Biochemist: The target is small ribosomal subunit protein bS6 from the Patescibacteria group: MKENKIKYQIVVVLDPKVEKKEVFIDKIGDFIDGMGAKVAKKENLGTKELAYEIKENNKADFWILNVESEKNLKFNDFNVFLNREVNVIRYLILK

The starting binder is an antibody Fv: VH: QVQLVQSGAEVKKPGASVKVSCKAFGYRFILYGIHWVRQAPGQGLEWVGWIDLILDRTKYAQKFQGRVTMTRDTSISTAYMELSRLRSDDTAVYYCAREGEYGDKPWSDVWGQGTMVTVSS VL: DIQMTQSPSSVSASVGDRVTIACRASQDIDDYLNWYQQRPGKAPQLLIYAADNLQSGVPSRFSGSGSGTDFTLTINSLQPEDFATYYCQQTDSDTSTFGGGTKLEIK

Co-folded model of the target and the binder:
């Protein structure tokens, strides 16, 4: 096994009212595959409270995509893709 | 209104520790990372480290490795920085700052008012 | 660590002047560079992110340029409130670093 891969963690914070969350996460995974990378693992961290000082029941569903790539990725098109998604509250790309 | 409010000034002796708090208001705390930056009197800005509030991951500048710990308590929307084994050259204003980044290009868009830490005999 | 070198360390200029501040990285950081303004006694404020993107609410007389290792901050038509110290920050590596700062004094 070659150990020369670059690893990213992509955190996706979803509106908890989204139906078929796993289908949507798979769609994000397909985009990442199209970038020439591999989603090695998907983790659902579950629904979490966003902040207690906000009086509304603000909750979100948290997912982690563990991504491996043989090269540094360019996220310009990925950012455009996710910024258009109304159901994505926030996302993070951690290297 | 989006705001970061830090704990008050501290006077410490060499060898002691200090823990500075940074309380967030007006936004969803867990969604944004927190950077800590210090500034010695009359000097420039020095990055101390960063904490991601979702995964509770930290990254520290090399010179602070082993002396700094960054934590958070999401139940009260507060981040902390603790610096141990203080010496006189740790005298500085310590700022917390919210990471405003979407994607992979971070920047610090909201800053706390700063906490003066004075280390003297 | 990536070293960030700012020049000049200080500059004096008159209201209405054009001022250019340089920042050089010790290695290629693509466009992972921010500019901050710090007025005396205040916390820093973001001016420019990702080398050339103006932060919301920042006057259009400020602009950034560069990529790779050489970056500039330009202030067109200098105003009295622009008296401050300016810092660049690289965000390309796991650990961030600031330049040493450039103090702008208004004549």
């Amino acid at each position: 096994m070659k150990e020369n891969k670059i690893k990213y963690q992509i955190v996706v914070v979803l509106d908890p009212k989204v139906e078929k969350k796993e289908v949507f996460i798979d769609k994000i995974g397909d985009f990442i595959d199209g970038m020439g990378a591999k989603v090695a693992k998907k983790e659902n961290l579950g629904t979490k409270e966003l902040a207690y000082e906000i009086k509304e029941n603000n909750k979100a569903d948290f997912w982690i995509l563990n991504v491996e790539s043989e090269k540094n990725l360019k996220f310009n098109d990925f950012n455009v893709f996710l910024n258009r998604e109304v159901n994505v509250i926030r996302y993070l790309i951690l290297k | 209104q989006v705001q970061l409010v830090q704990s008050g000034a501290e006077v410490k002796k060499p060898g002691a520790s200090v823990k500075v708090s940074c309380k967030a208001f007006g936004y969803r705390f867990i969604l944004y990372g927190i950077h800590w930056v210090r500034q010695a009197p009359g000097q420039g800005l020095e990055w101390v480290g960063w904490i991601d509030l979702i995964l509770d991951r930290t990254k520290y500048a090399q010179k602070f490795q082993g002396r700094v710990t960054m934590t958070r308590d999401t139940s009260i929307s507060t981040a902390y920085m603790e610096l141990s084994r203080l010496r006189s050259d740790d005298t500085a204003v310590y700022y917390c700052a919210r990471e405003g980044e979407y994607g992979d290009k971070p920047w610090s868009d909201v800053w706390g008012q700063g906490t003066m830490v004075t280390v003297s005999s | 660590d990536i070293q960030m070198t700012q020049s000049p360390s200080s500059v004096s200029a008159s209201v209405g002047d054009r001022v250019t501040i340089a920042c050089r990285a010790s290695q290629d950081i693509d466009d992972y560079l921010n500019w901050y303004q710090q007025r005396p006694g205040k916390a820093p404020q973001l001016l420019i992110y990702a080398a050339d993107n103006l932060q919301s609410g920042v006057p259009s007389r400020f602009s950034g340029s560069g990529s790779g290792t050489d970056f500039t901050l330009t202030i067109n038509s200098l105003q009295p409130e622009d008296f401050a110290t300016y810092y660049c920050q690289q965000t390309d590596s796991d650990t961030s670093t600031f330049g040493g700062g450039t103090k702008l004094e208004i004549k």

With each chain numbered sequentially, what does the site look like?

Structural biologist: Every structure and binding effect we discuss is computed, not measured. The site spans the target's strands and adjoining loops and helices. VH CDR-H1 and CDR-H2 cover a hydrophobic surface including target Val11, Val13, Leu50, Phe62 and Leu94. CDR-H3 reaches target Phe75, Arg90 and Ile93, while VL contributes a salt bridge to target Lys74. Each candidate is compared with the reference, the best design so far.

Biochemist: What does VH G100E, in CDR-H3, do?

Structural biologist: It is predicted to improve binding. Glycine only grazes target Arg90, whereas glutamate forms a salt bridge with it. VH Tyr102 also gains packing against target Asn79 and Asn83, so both charge pairing and loop placement may help. This candidate becomes the reference.

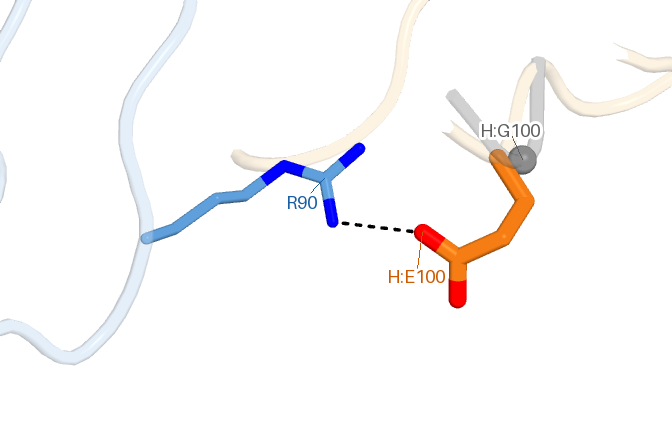
VH G100E beside target Arg90, with the old residue gray, the new one orange and the target blue. Only one of the repeated predictions is pictured each time, with dashes for its possible hydrogen bonds; the text counts only contacts that most of the models share.

Biochemist: And VH D104N, in the same loop?

Structural biologist: Predicted affinity is far lower. VH Asp104 rests against target Phe75 and Ile93, but with asparagine the complex cannot be modelled reliably. The two side chains are similar in size, which suggests the charge matters, although these contacts don't show why.

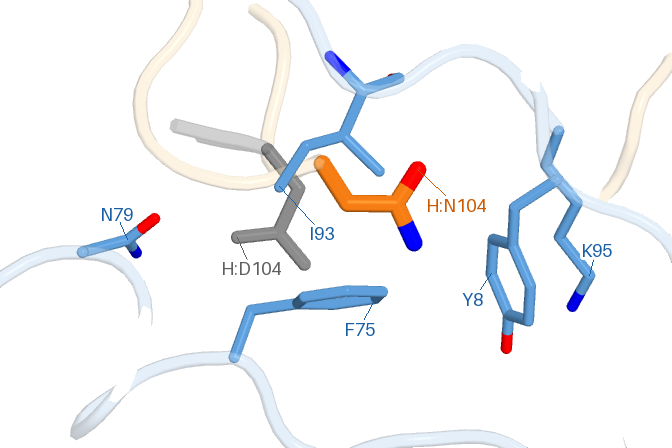
VH D104N near target Phe75, Ile93 and Lys95.

Biochemist: How does VH L31W, in CDR-H1, fare?

Structural biologist: It is predicted to be severely damaging. Leucine nestles among target Val13, Leu50, Phe62 and Arg90, and its backbone hydrogen-bonds to that arginine. Tryptophan yields no dependable binding arrangement, plausibly because its rings are too large for the space.

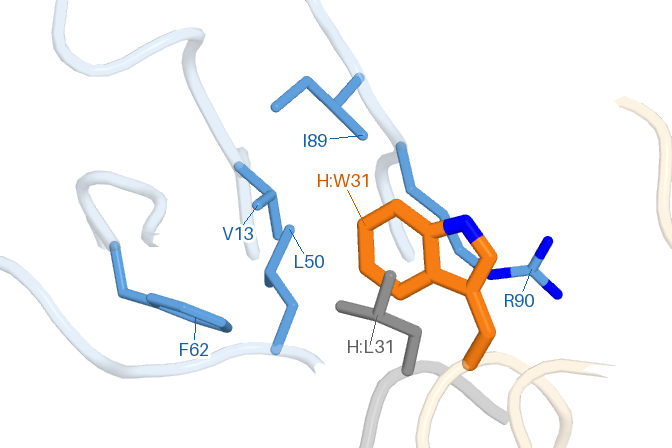
VH L31W among target Val13, Leu50, Phe62 and Arg90.

Biochemist: What about VH D104E?

Structural biologist: It is expected to reduce affinity sharply. Aspartate's fit against target Phe75 and Ile93 again gives way to an uncertain pose. Glutamate keeps the charge but adds a methylene, so, taken with asparagine, it suggests this position needs both a carboxylate and a short reach.

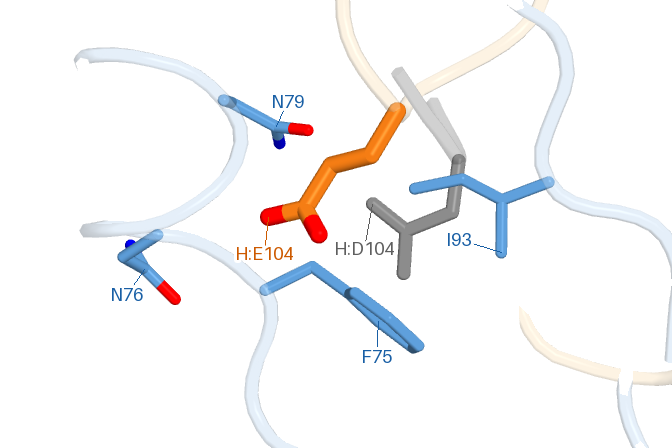
VH D104E laid onto the reference pose, near target Phe75, Asn76, Asn79 and Ile93.

Biochemist: In CDR-H2, what comes of VH D52N?

Structural biologist: It is computed to be favorable and is carried forward. Aspartate lies against target Leu94, while asparagine only brushes target Leu92 and Leu94, and VH Arg57 loses its packing on target Leu94. The contacts don't explain the gain, though removing a charge beside hydrophobic residues may lower the cost of shedding water.

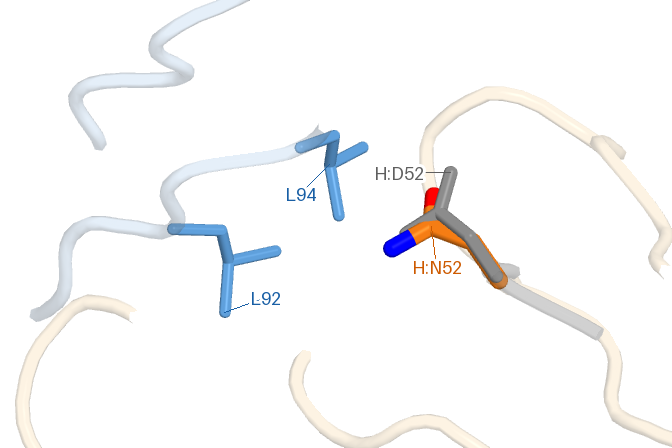
VH D52N beside target Leu92 and Leu94.

Biochemist: How about VH Y102E, in CDR-H3?

Structural biologist: It is predicted to impair binding. Tyrosine leans on target Asn79 and Asn83, on a helix, whereas glutamate scarcely reaches the former. Losing the broad ring surface probably accounts for the cost.

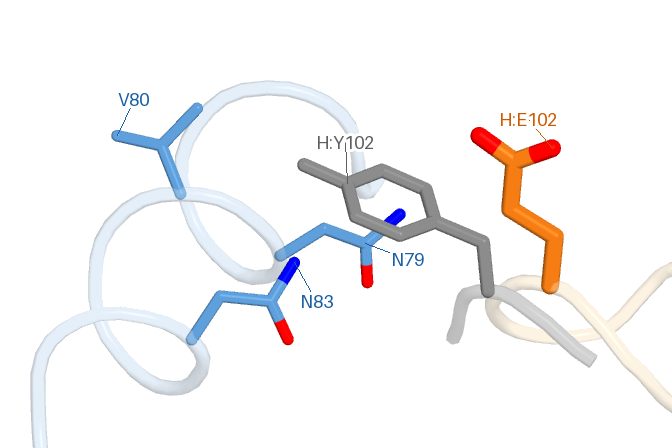
VH Y102E facing target Asn79, Val80 and Asn83.

Biochemist: What happens with VH R28P, in CDR-H1?

Structural biologist: It is expected to enhance affinity greatly. Arginine lies against target Leu50, while proline settles against target Tyr52 and Ile54. The VH Gly26 backbone gains a hydrogen bond to target Tyr52, VH Leu31 reaches target Ile54, and VH Gly103 bonds backbone to backbone with target Ile93. VH Ile30 gives up its packing and backbone bond with target Leu50. Proline's rigid, nonpolar ring may shape CDR-H1 to fit this target loop better. The reference now carries VH R28P, D52N and G100E.

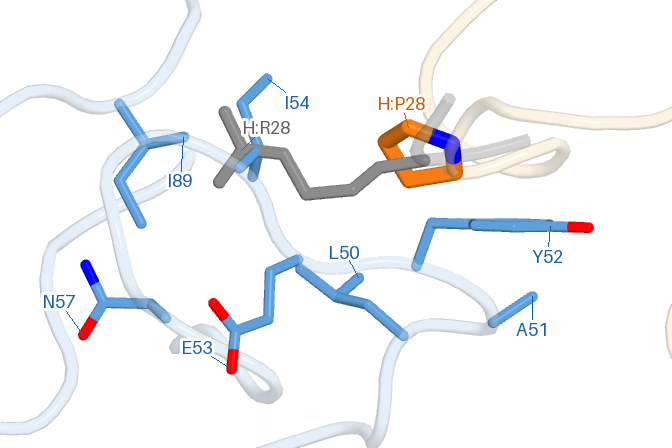
VH R28P with target residues including Leu50, Tyr52 and Ile54.

Biochemist: And VH Y102E on this background?

Structural biologist: Predicted affinity is again lower. Packing on target Asn79 and Asn83 dwindles to a faint touch on the former. The new contacts of VH Leu31 with target Ile54 and VH Gly103 with target Ile93 also disappear, hinting that the tyrosine steadies the wider interface.

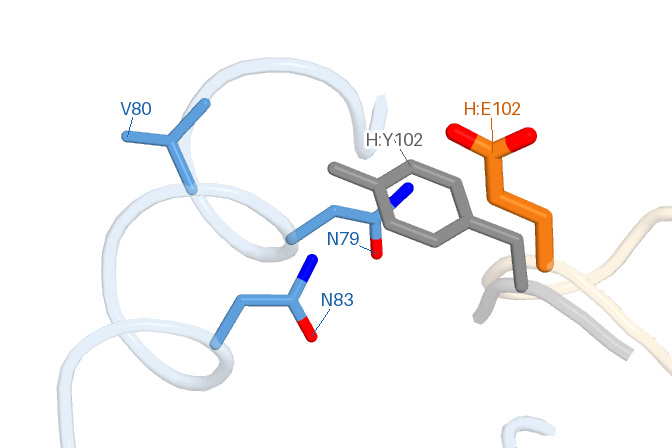
VH Y102E alongside target Asn79, Val80 and Asn83.

Biochemist: What does VH I54Y do in CDR-H2?

Structural biologist: It is computed to be unfavorable. Tyrosine keeps isoleucine's contacts with target Val11 and Phe62 and adds target Leu92. However, VH Asn52 loses target Leu94, and VH Leu55 loses target Gln9 and Leu94. The larger ring seems to fit at its neighbors' expense.

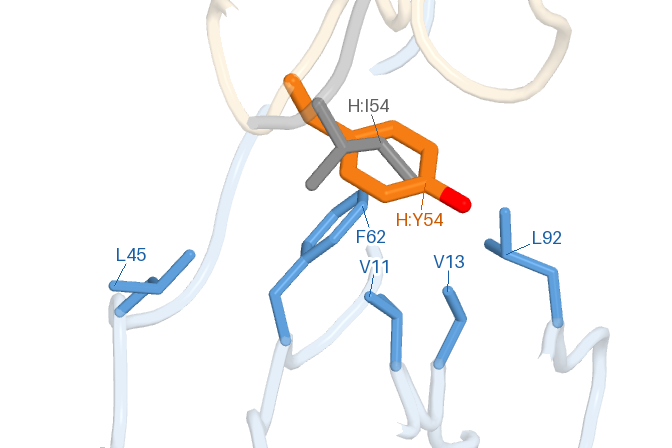
VH I54Y near target Val11, Phe62 and Leu92.

Biochemist: What about VL D30Q, in CDR-L1?

Structural biologist: It is predicted to be tolerated, with no clear gain, so the reference stands. Aspartate's salt bridge to target Lys74 goes, and glutamine finds no lasting partner. That ion pair apparently contributes little, perhaps because water competes for it.

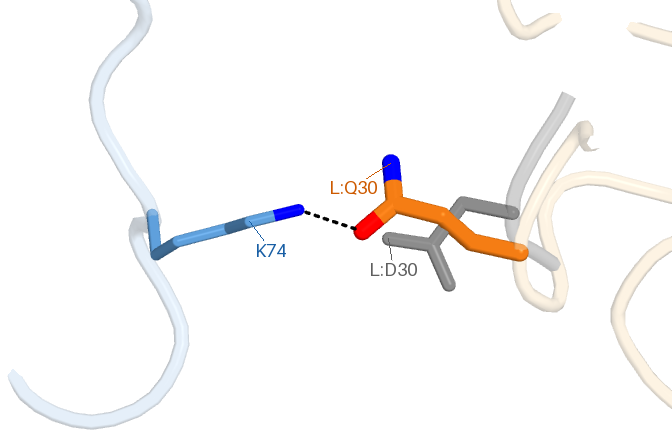
VL D30Q beside target Lys74.

Biochemist: And VH E101Q, in CDR-H3?

Structural biologist: Predicted affinity is essentially unchanged, and the substitution is not kept. Glutamine preserves the packing against target Leu92 but loses the salt bridge to target Arg90. VH Glu100 also pairs with that arginine, which may make a second acid dispensable.

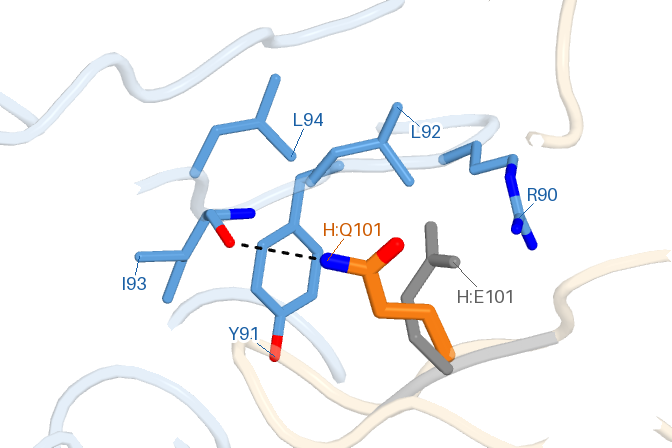
VH E101Q along target Arg90 through Leu94.

Biochemist: How does VH L31F compare?

Structural biologist: It is predicted to impair binding severely. Phenylalanine retains leucine's contacts with target Val13, Leu50, Ile54, Phe62 and Arg90, including the backbone hydrogen bond, and adds target Ile89. The contacts alone don't explain the loss, but together with tryptophan it suggests that bulky aromatics strain this pocket.

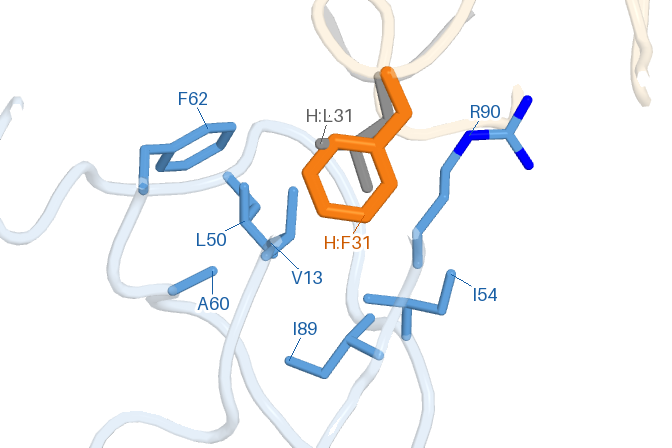
VH L31F among target Val13, Leu50, Ile54, Phe62, Ile89 and Arg90.

Biochemist: What follows from VH R57H, in CDR-H2?

Structural biologist: It is expected to reduce affinity. Arginine hydrogen-bonds to target Gln9 and the backbone of target Lys95, whereas histidine merely skims the glutamine. It is probably too short to span both partners.

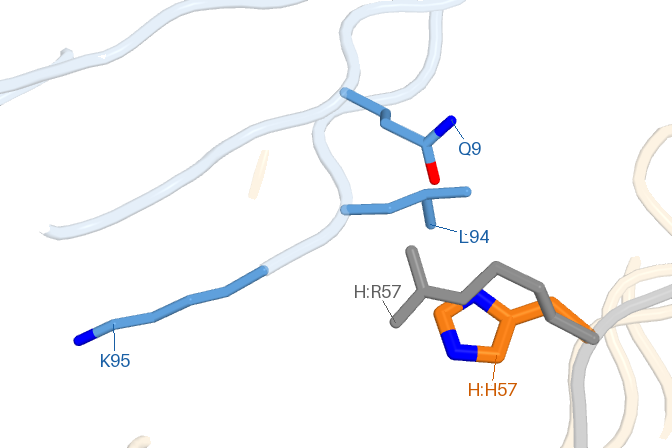
VH R57H near target Gln9, Leu94 and Lys95.

Biochemist: And VH Y102S?

Structural biologist: That candidate is computed to be unfavorable. Serine makes no persistent contact where tyrosine covers target Asn79 and Asn83. The bond from VH Gly103 to target Ile93 and the bridge from VL Asp30 to target Lys74 are lost too. Like glutamate, a small hydroxyl side chain seems unable to replace the ring.

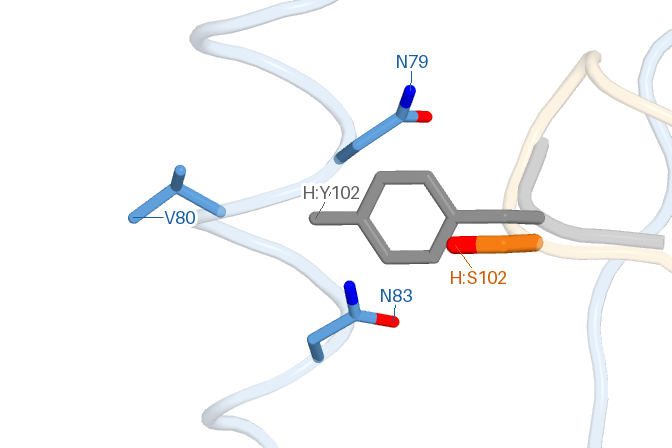
VH Y102S facing target Asn79, Val80 and Asn83.

Biochemist: How does VH L55H, in CDR-H2, turn out?

Structural biologist: It is predicted to be highly damaging. Leucine sits against target Gln9, Val11, Ile64 and Leu94. Histidine hydrogen-bonds to target Gln9 but packs only against target Ile64. Although VH Pro28 picks up target Leu50, VH Asn52, VH Lys59 and VL Asp30 lose their links to target Leu94, Lys95 and Lys74, respectively. A polar ring appears poorly suited to this largely hydrophobic patch.

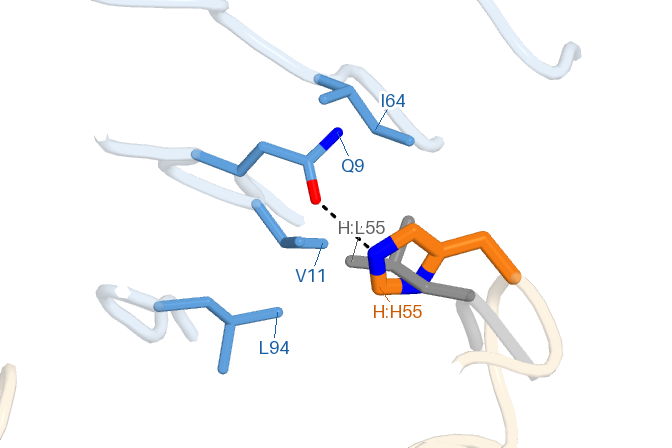
VH L55H among target Gln9, Val11, Ile64 and Leu94.

Biochemist: What about VH K105R, in CDR-H3?

Structural biologist: It is computed to be neutral, so lysine stays. A glancing contact with target Asn76 becomes one with target Asn79. The salt bridge from VL Asp30 to target Lys74 disappears, again without evident cost.

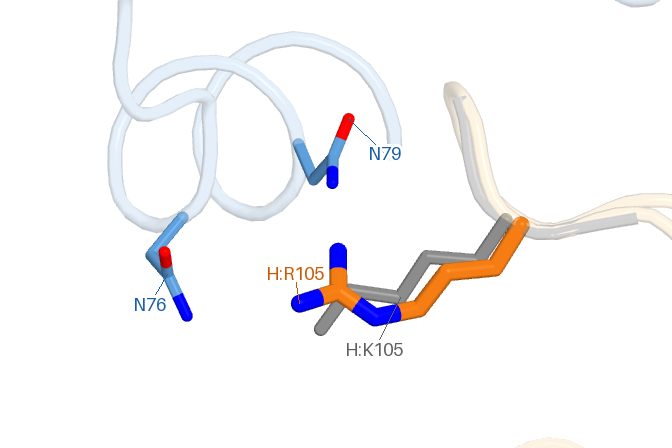
VH K105R near target Asn76 and Asn79.

Biochemist: Which candidate is best overall?

Structural biologist: The one combining VH R28P, D52N and G100E, whose predicted affinity is far higher than the starting design's: VH: QVQLVQSGAEVKKPGASVKVSCKAFGYPFILYGIHWVRQAPGQGLEWVGWINLILDRTKYAQKFQGRVTMTRDTSISTAYMELSRLRSDDTAVYYCAREEEYGDKPWSDVWGQGTMVTVSS VL: DIQMTQSPSSVSASVGDRVTIACRASQDIDDYLNWYQQRPGKAPQLLIYAADNLQSGVPSRFSGSGSGTDFTLTINSLQPEDFATYYCQQTDSDTSTFGGGTKLEIK

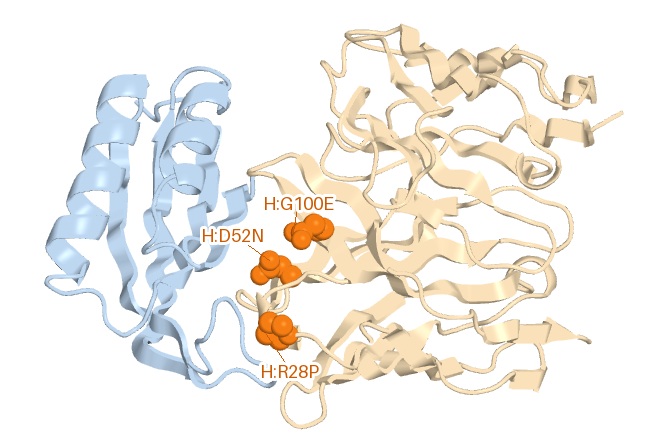
The whole final complex, with the target pale blue, the binder pale orange and the substituted side chains as orange spheres.

Biochemist: So what does this target want from a binder?

Structural biologist: The predictions favor aliphatic side chains on its hydrophobic face, at VH Leu31, Ile54 and Leu55, with VH Pro28 against the loop bearing target Tyr52 and neutral VH Asn52 beside target Leu94. Around that core, they favor acidic VH Glu100 for target Arg90, long VH Arg57 for target Gln9 and Lys95, aromatic VH Tyr102 against the helix, and short, charged VH Asp104 by target Phe75 and Ile93.

They argue against bulky aromatics at VH 31 and 54, histidine at VH 55 and 57, losing the ring at VH 102, and even conservative substitutions at VH 104. VH 101, VH 105 and VL 30 look more permissive, though only one substitution supports each. Here, an added contact is not reliably a predicted gain, nor a lost salt bridge a predicted loss.